Client: The target is a PIN domain-containing protein from Thermodesulfobacteriales: MKSLVVVDTNVIIRYLIGDHPEHFEKARTFWEQVKLGKVQAFIPESVLAETVYVLLKVYGVPKEKAVEKLSQLLDYKGLEGELAVYREALVLFGARKVDIVDAIVLAWGNVKGYRPFSFDRDVARN

The starting minibinder is: QQRPMSKEEAEAIIRARRMQHPRNMRNLEELLRDKGLSPEETREILREVRRYHRKYIRAVERLAQ

Co-folded model of the target and the binder:
């Protein structure tokens, strides 16, 4: 496999929701290849966050279902990147009253050892 | 032990995300219009997506400090 496909938010949504048959079939064909490891793909962290927002806000998907669907997608053989960070972020997002970007930051700390922070530099200490 | 993200890693992440962001937004706008959202509803959703993008960029910058 010679190239990495950087995934846009729409490619994920069209696959998981499936409300447009033609676009779903194109997305399914792509994701089936990723699932089998025939195509290598990368989901940017911001795209993961945006996908969560759109699933919940636009499509009304319950938080728990969105976490489940995305967690299953992350098991696809052809996905590249810091997948352990993504899985941890989804766990934290599902379990806490934090937005998905904050969950990703916490996951970087938990998985990669990066220093945690709040957007107010000293708030996390209390 | 906890450590900052390297500046080189942070810069690479930010650069890649900024390069991909315009395509991502155009494709998302098309998806929302295909779903039948009004122009106003579409603008509101895209505004929030841009806010998430900016928040993520700032988070990466903070991880490198």
């Amino acid at each position: 496999m010679k190239s990495l496909v950087v995934v846009d938010t729409n490619v994920i949504i069209r696959y998981l929701i499936g409300d447009h048959p033609e676009h779903f079939e194109k997305a399914r064909t792509f994701w089936e290849q990723v699932k089998l490891g025939k195509v290598q793909a990368f989901i940017p962290e911001s795209v993961l966050a945006e996908t969560v927002y759109v699933l919940l806000k636009v499509y009304g998907v319950p938080k728990e279902k969105a976490v489940e669907k995305l967690s299953q997608l992350l098991d696809y053989k052809g996905l590249e990147g810091e997948l352990a960070v993504y899985r941890e972020a989804l766990v934290l997002f599902g379990a806490r009253k934090v937005d998905i970007v904050d969950a990703i930051v916490l996951a970087w700390g938990n998985v990669k050892g990066y220093r945690p922070f709040s957007f107010d530099r000293d708030v996390a200490r209390n | 032990q906890q450590r900052p993200m390297s500046k080189e890693e942070a810069e690479a992440i930010i650069r890649a995300r900024r390069m991909q962001h315009p395509r991502n937004m155009r494709n998302l706008e098309e998806l929302l219009r295909d779903k039948g959202l009004s122009p106003e509803e579409t603008r509101e959703i895209l505004r929030e997506v841009r806010r998430y993008h900016r928040k993520y960029i700032r988070a990466v910058e903070r991880l490198a400090q």

Consultant: Every structure and binding effect discussed here is a computational prediction, not a measurement.

Client: Binder Glu48, in the second helix, rests against target Tyr53. Is glutamine in its place expected to enhance or reduce affinity?

Consultant: Neither, so the starting design remains the current lead. Glutamine also rests against Tyr53, suggesting that this contact needs no negative charge.

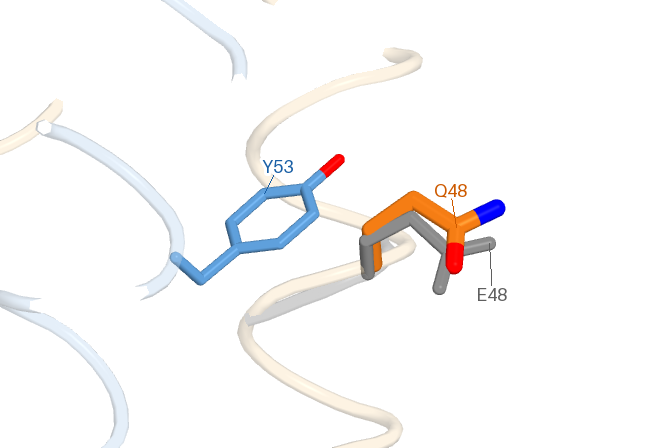
Glutamine in place of binder Glu48 beside target Tyr53, with the old side chain gray, the new one orange and target residues blue, as in every close-up. In every panel, a dashed line is a polar contact in that particular model; the description keeps to bonds found in a majority of the models.

Client: Binder Ala59, in the same helix, only grazes target Val105, Phe117 and Phe119. How does arginine there affect the thermodynamic favourability of binding?

Consultant: It is predicted to fall sharply. The arginine forms a salt bridge with target Asp102 and contacts Val105, but binder Gln20, Arg23 and Asn24 lose contacts with target Asp8. The long side chain may fit only by shifting the binder.

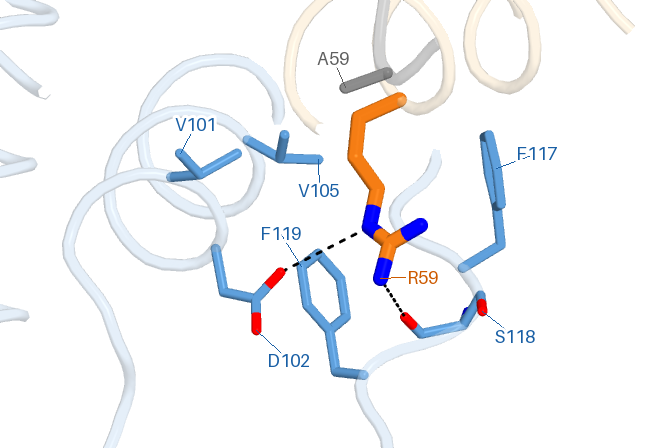
Arginine in place of binder Ala59, near target Asp102, Val105, Phe117 and Phe119.

Client: Binder Arg3, in the opening loop, touches target Tyr114 and makes backbone hydrogen bonds with Gly113 and Arg115. Will methionine there let the binder engage more strongly?

Consultant: No, about as strongly in the model, so it is not kept. The Tyr114 contact goes, but the backbone bonds survive and probably matter more.

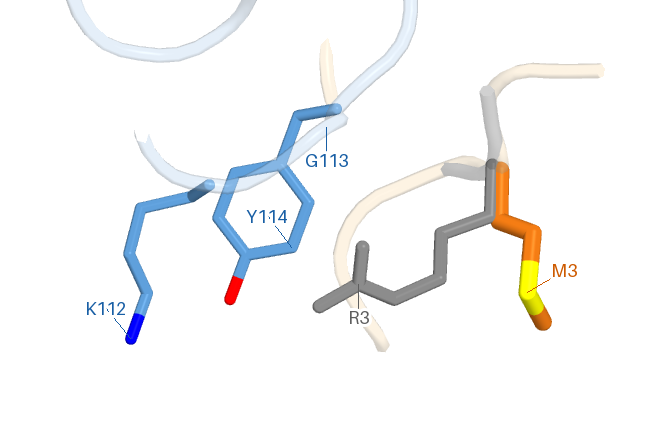
Methionine in place of binder Arg3, near target Lys112, Gly113 and Tyr114.

Client: Binder Ile13, in the first helix, just brushes target Trp108. How does valine there alter recognition of the target?

Consultant: Predicted recognition is unchanged, and isoleucine stays. The shorter valine makes no lasting target contact, but there was apparently little to lose.

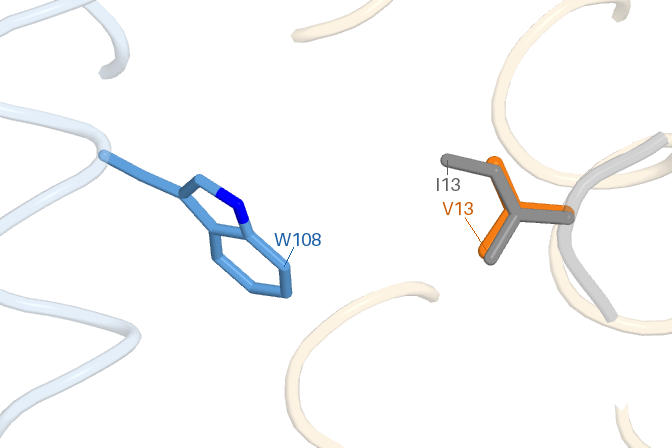
Valine in place of binder Ile13, near target Trp108.

Client: Further along that helix, binder Leu28 sits against target Val54. Does phenylalanine in its place leave binding intact?

Consultant: No, predicted binding is greatly impaired. The ring touches target Thr9 as well as Val54, but binder Leu32 leaves target Val58, and binder Gln20 and Arg23 lose contacts with target Asp8. The extra bulk probably keeps the helix from seating properly.

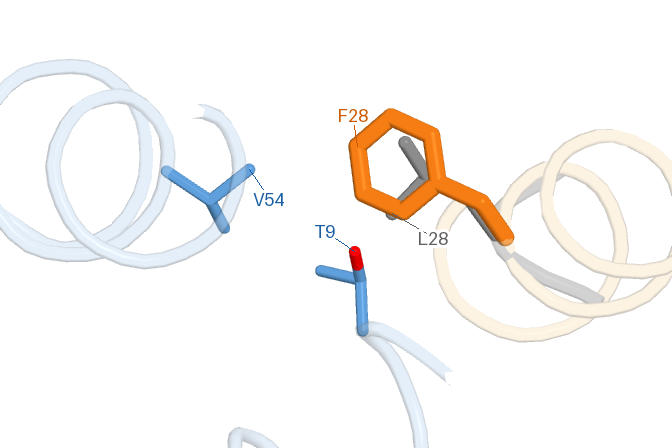
Phenylalanine in place of binder Leu28, beside target Thr9 and Val54.

Client: Binder Lys55, in the second helix, forms salt bridges with target Asp99 and Asp102 and touches Val101 and Phe119. Is arginine there expected to raise or lower affinity?

Consultant: Neither, so lysine stays. Arginine loses Phe119 but keeps the salt bridges and Val101. Either long, positive side chain seems to suit this acidic spot.

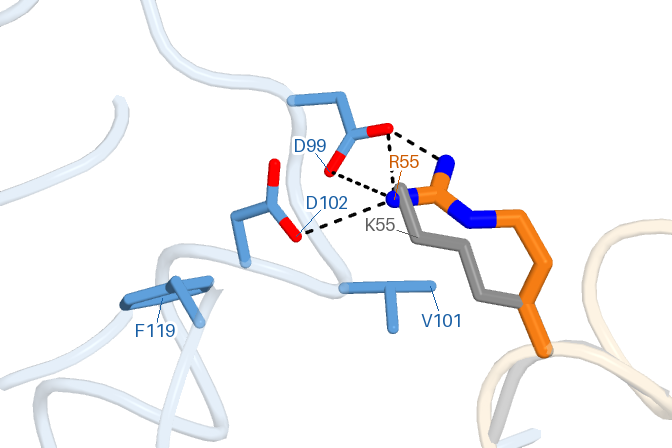
Arginine in place of binder Lys55, near target Asp99, Val101 and Asp102.

Client: How is the favourability of binding affected by glutamate in place of that same Lys55, next to the target's aspartates?

Consultant: It drops steeply in the prediction. The salt bridges vanish and a negative charge now sits near target Asp99, so repulsion probably replaces attraction.

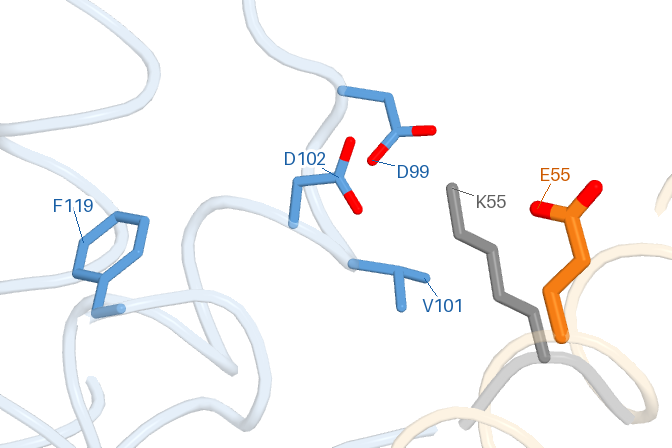
Glutamate in place of binder Lys55, near target Asp99, Val101 and Asp102.

Client: Binder Asn27, in the first helix, hydrogen-bonds to target Asp8 and touches Asn10. Will arginine there let the binder engage more strongly?

Consultant: Yes, more strongly by prediction, and this mutant becomes the current lead. Arginine lies against both residues, forming a salt bridge with Asp8 and hydrogen bonds with Asn10, including one involving backbone. That appears to outweigh the contacts binder Gln20 and Arg23 give up around target Asp8 and Val6.

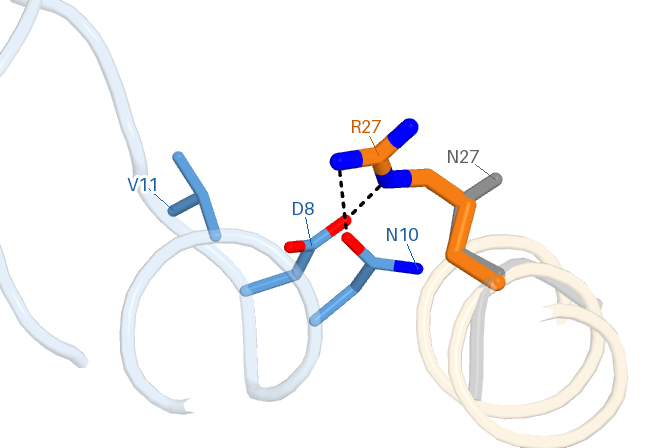
Arginine in place of binder Asn27, beside target Asp8, Asn10 and Val11.

Client: Binder Val49, in the second helix, nestles against target Glu50 and Tyr53. How does threonine there alter recognition?

Consultant: Modelled recognition becomes much worse. Threonine touches the same residues, so the contacts do not readily explain it. Swapping a methyl for a hydroxyl may bury a polar group without a partner.

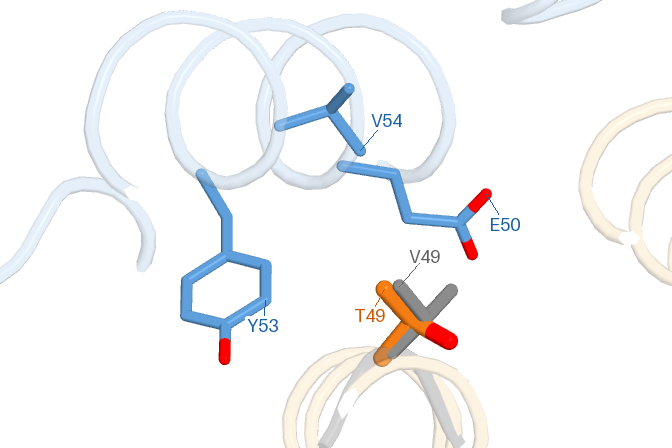
Threonine in place of binder Val49, near target Glu50, Tyr53 and Val54.

Client: Binder Ser6, just before the first helix, has no consistent target contact. Does proline in its place leave binding intact?

Consultant: Yes, and predicted binding improves, so this mutant, which retains Arg27, is now the current lead. Proline and binder Glu9 settle against target Tyr114, and binder Met5 against target Trp108. The ring may stiffen the loop while adding nonpolar contact. That seems to offset binder Glu9 nearing the like-charged target Glu82, and binder Tyr56 losing contacts, including its hydrogen bond to target Glu45.

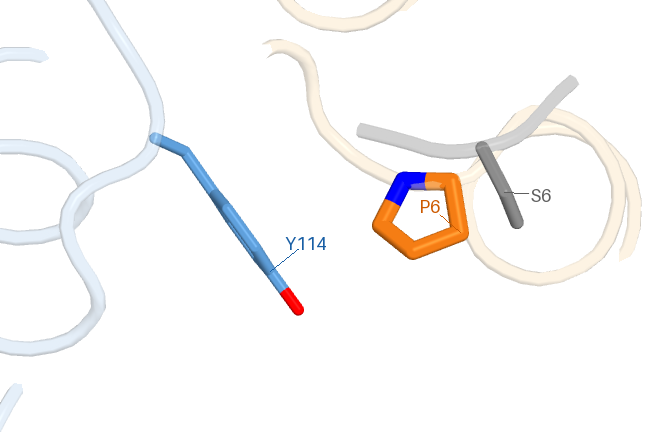
Proline in place of binder Ser6, beside target Tyr114.

Client: Binder Asn24, in the first helix, touches target Asp8 and hydrogen-bonds to Thr9 and Glu50. Is glutamine there expected to enhance or reduce affinity?

Consultant: Neither, and asparagine stays. The longer amide switches partners, hydrogen-bonding to target Ser46 and touching Val47. With gains and losses elsewhere too, the exchange seems to come out even.

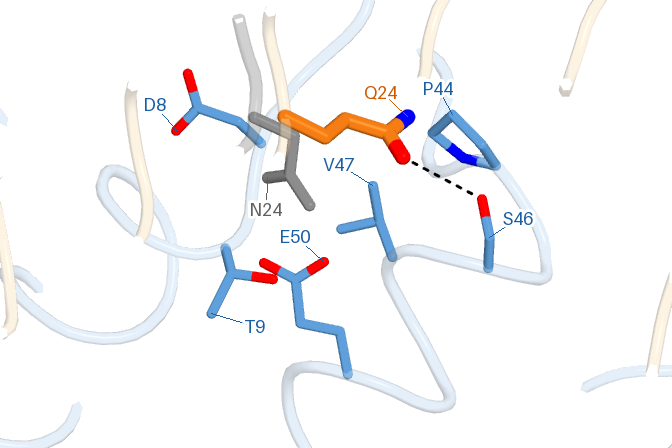
Glutamine in place of binder Asn24, among target Asp8, Thr9, Ser46, Val47 and Glu50.

Client: Binder Gln2, in the opening loop, lies against target Arg115. How does lysine there affect the favourability of binding?

Consultant: It is essentially unaffected in the model, so the current lead stands. Lysine keeps that contact, and its charge can probably point toward solvent.

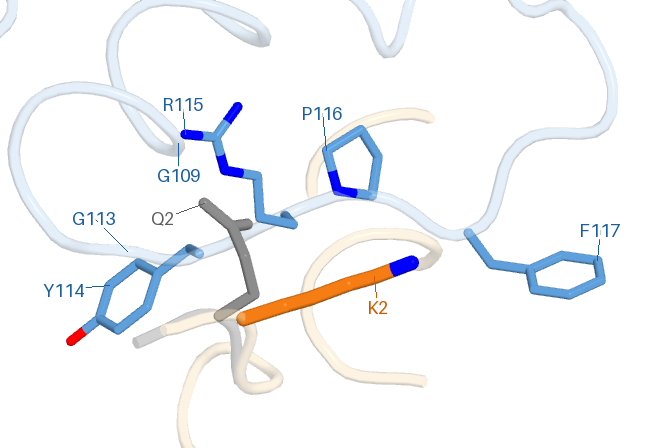
Lysine in place of binder Gln2, near target Tyr114, Arg115 and Pro116.

Client: Binder Ile45, in the second helix, contacts target Val58. Will valine there let the binder engage more strongly?

Consultant: No, predicted binding is about as strong, and the mutation is not kept. Valine still reaches Val58, so isoleucine's extra carbon seems dispensable.

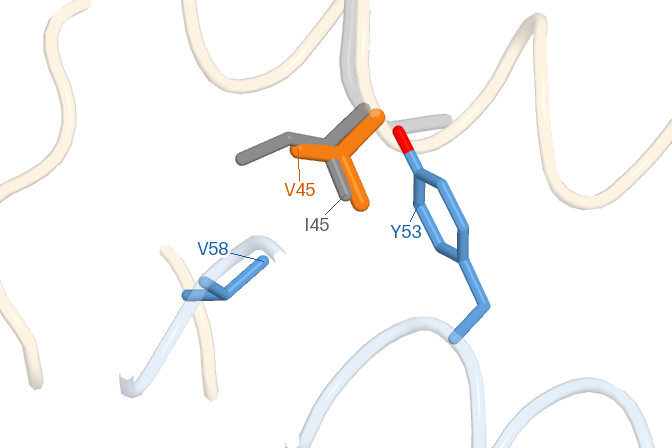
Valine in place of binder Ile45, near target Tyr53 and Val58.

Client: Binder Arg27 holds target Asp8 by a salt bridge and Asn10 by hydrogen bonds. How does proline in its place alter recognition?

Consultant: Recognition is predicted to worsen. Proline only touches Asn10, and binder Arg23 also loses its salt bridge to target Asp8. The missing polar bonds are a likely cause, and proline may distort the helix as well.

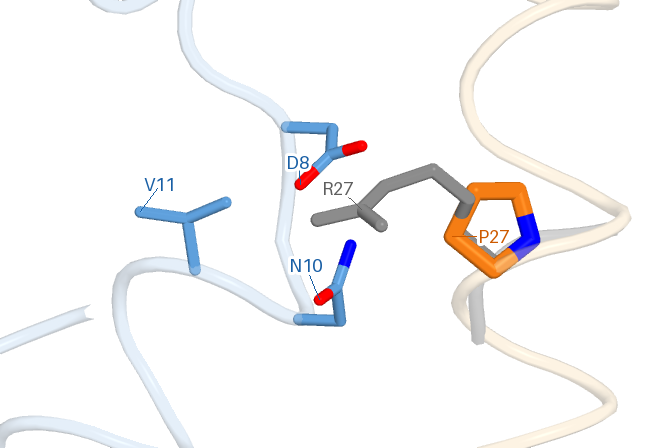
Proline in place of binder Arg27, near target Asp8, Asn10 and Val11.

Client: In the current lead, binder Lys55 pairs with target Asp99 and Asp102 and touches Val101. Does isoleucine there leave binding intact?

Consultant: No, computed binding suffers heavily. Isoleucine keeps Val101 but cannot form salt bridges, and neighbouring binder Tyr56 changes partners. Since arginine is tolerated while glutamate and isoleucine are not, positive charge looks like the requirement.

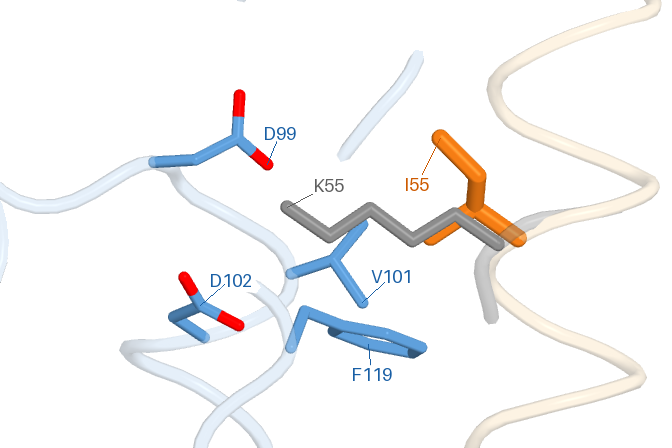
Isoleucine in place of binder Lys55, near target Asp99, Val101 and Asp102.

Client: Binder Glu30, in the first helix, makes only glancing contact with target Asn10 and Arg14. Is arginine there expected to raise or lower affinity?

Consultant: It is expected to lower it. The new positive charge sits close to target Arg14, binder Arg23 loses its salt bridge to target Asp8, and binder Arg27 loses part of its hold. Repulsion probably unsettles this polar patch.

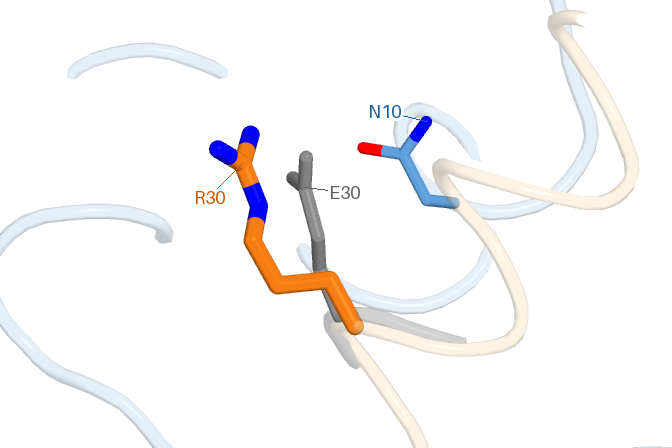
Arginine in place of binder Glu30, near target Asn10.

Client: In the current lead, binder Arg3 hydrogen-bonds to the backbone of target Lys112, Gly113 and Arg115, and touches Tyr114. How does proline there affect the favourability of binding?

Consultant: It goes down in the prediction. Of those contacts only the Arg115 bond remains, and binder Tyr56 loses its hold on target Val101, Ile104 and Trp108. Unlike the tolerated methionine, proline has no backbone NH to donate, which probably breaks the pairing with Gly113.

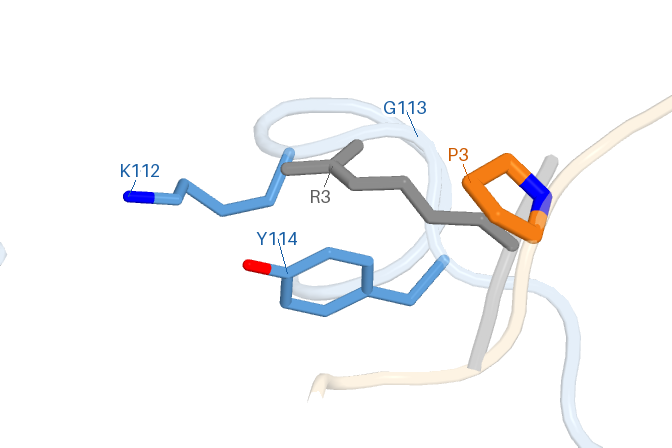
Proline in place of binder Arg3, near target Lys112, Gly113 and Tyr114.

Client: Binder Glu48 still rests against target Tyr53. Will aspartate in its place let the binder engage more strongly?

Consultant: No, about as strongly in the model, so glutamate stays. Aspartate keeps the contact and adds a hydrogen bond to Tyr53, perhaps worth little because water competes for it.

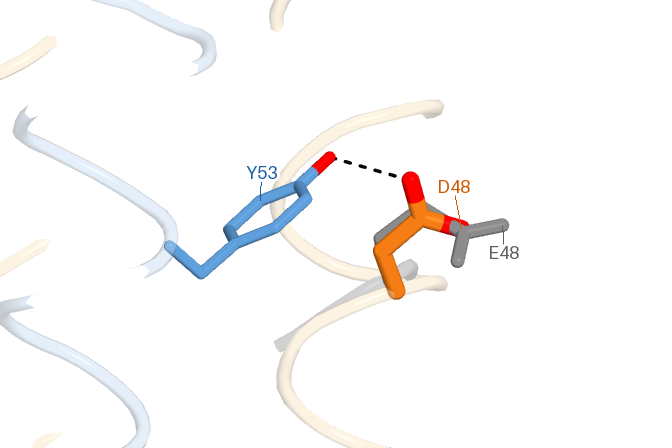
Aspartate in place of binder Glu48, beside target Tyr53.

Client: Which design is best overall?

Consultant: The one with proline in place of Ser6 and arginine in place of Asn27. It is predicted to bind far better than the starting design, with a confidently modelled interface. Its sequence is: QQRPMPKEEAEAIIRARRMQHPRNMRRLEELLRDKGLSPEETREILREVRRYHRKYIRAVERLAQ

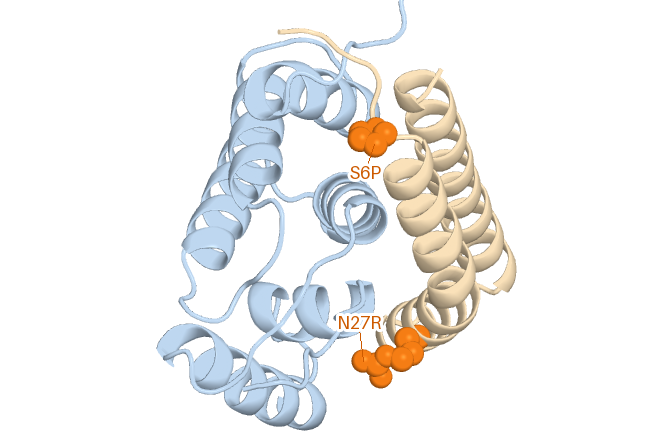
The whole final complex, with the target pale blue, the binder pale orange and the side chains that differ from the start as orange spheres.

Client: What does this target want from a binder?

Consultant: The predictions favor positive side chains facing its aspartates: arginine at binder position 27 for target Asp8 and Asn10, and lysine or arginine at 55 for target Asp99 and Asp102. Along the target helix bearing Tyr53 and Val54, they favor modest nonpolar side chains, namely binder Leu28 and Val49. In the binder's opening loop, they favor proline at 6 against target Tyr114, and a backbone at 3 able to pair with target Gly113 and Arg115.

Binder Arg17 and Asp34 add salt bridges to target Glu45 and Arg14, while binder Leu31, Tyr52, Tyr56 and Leu63 supply broad contact, though none of these is tested by mutation. Binder positions 2, 13, 24, 45 and 48 tolerate the substitutions tried.

The predictions argue against phenylalanine at binder position 28, arginine at 30 or 59, threonine at 49, loss of positive charge at 55, and proline at 3 or 27. They favor a new contact when it fits without costing the binder its overall hold, especially around target Asp8.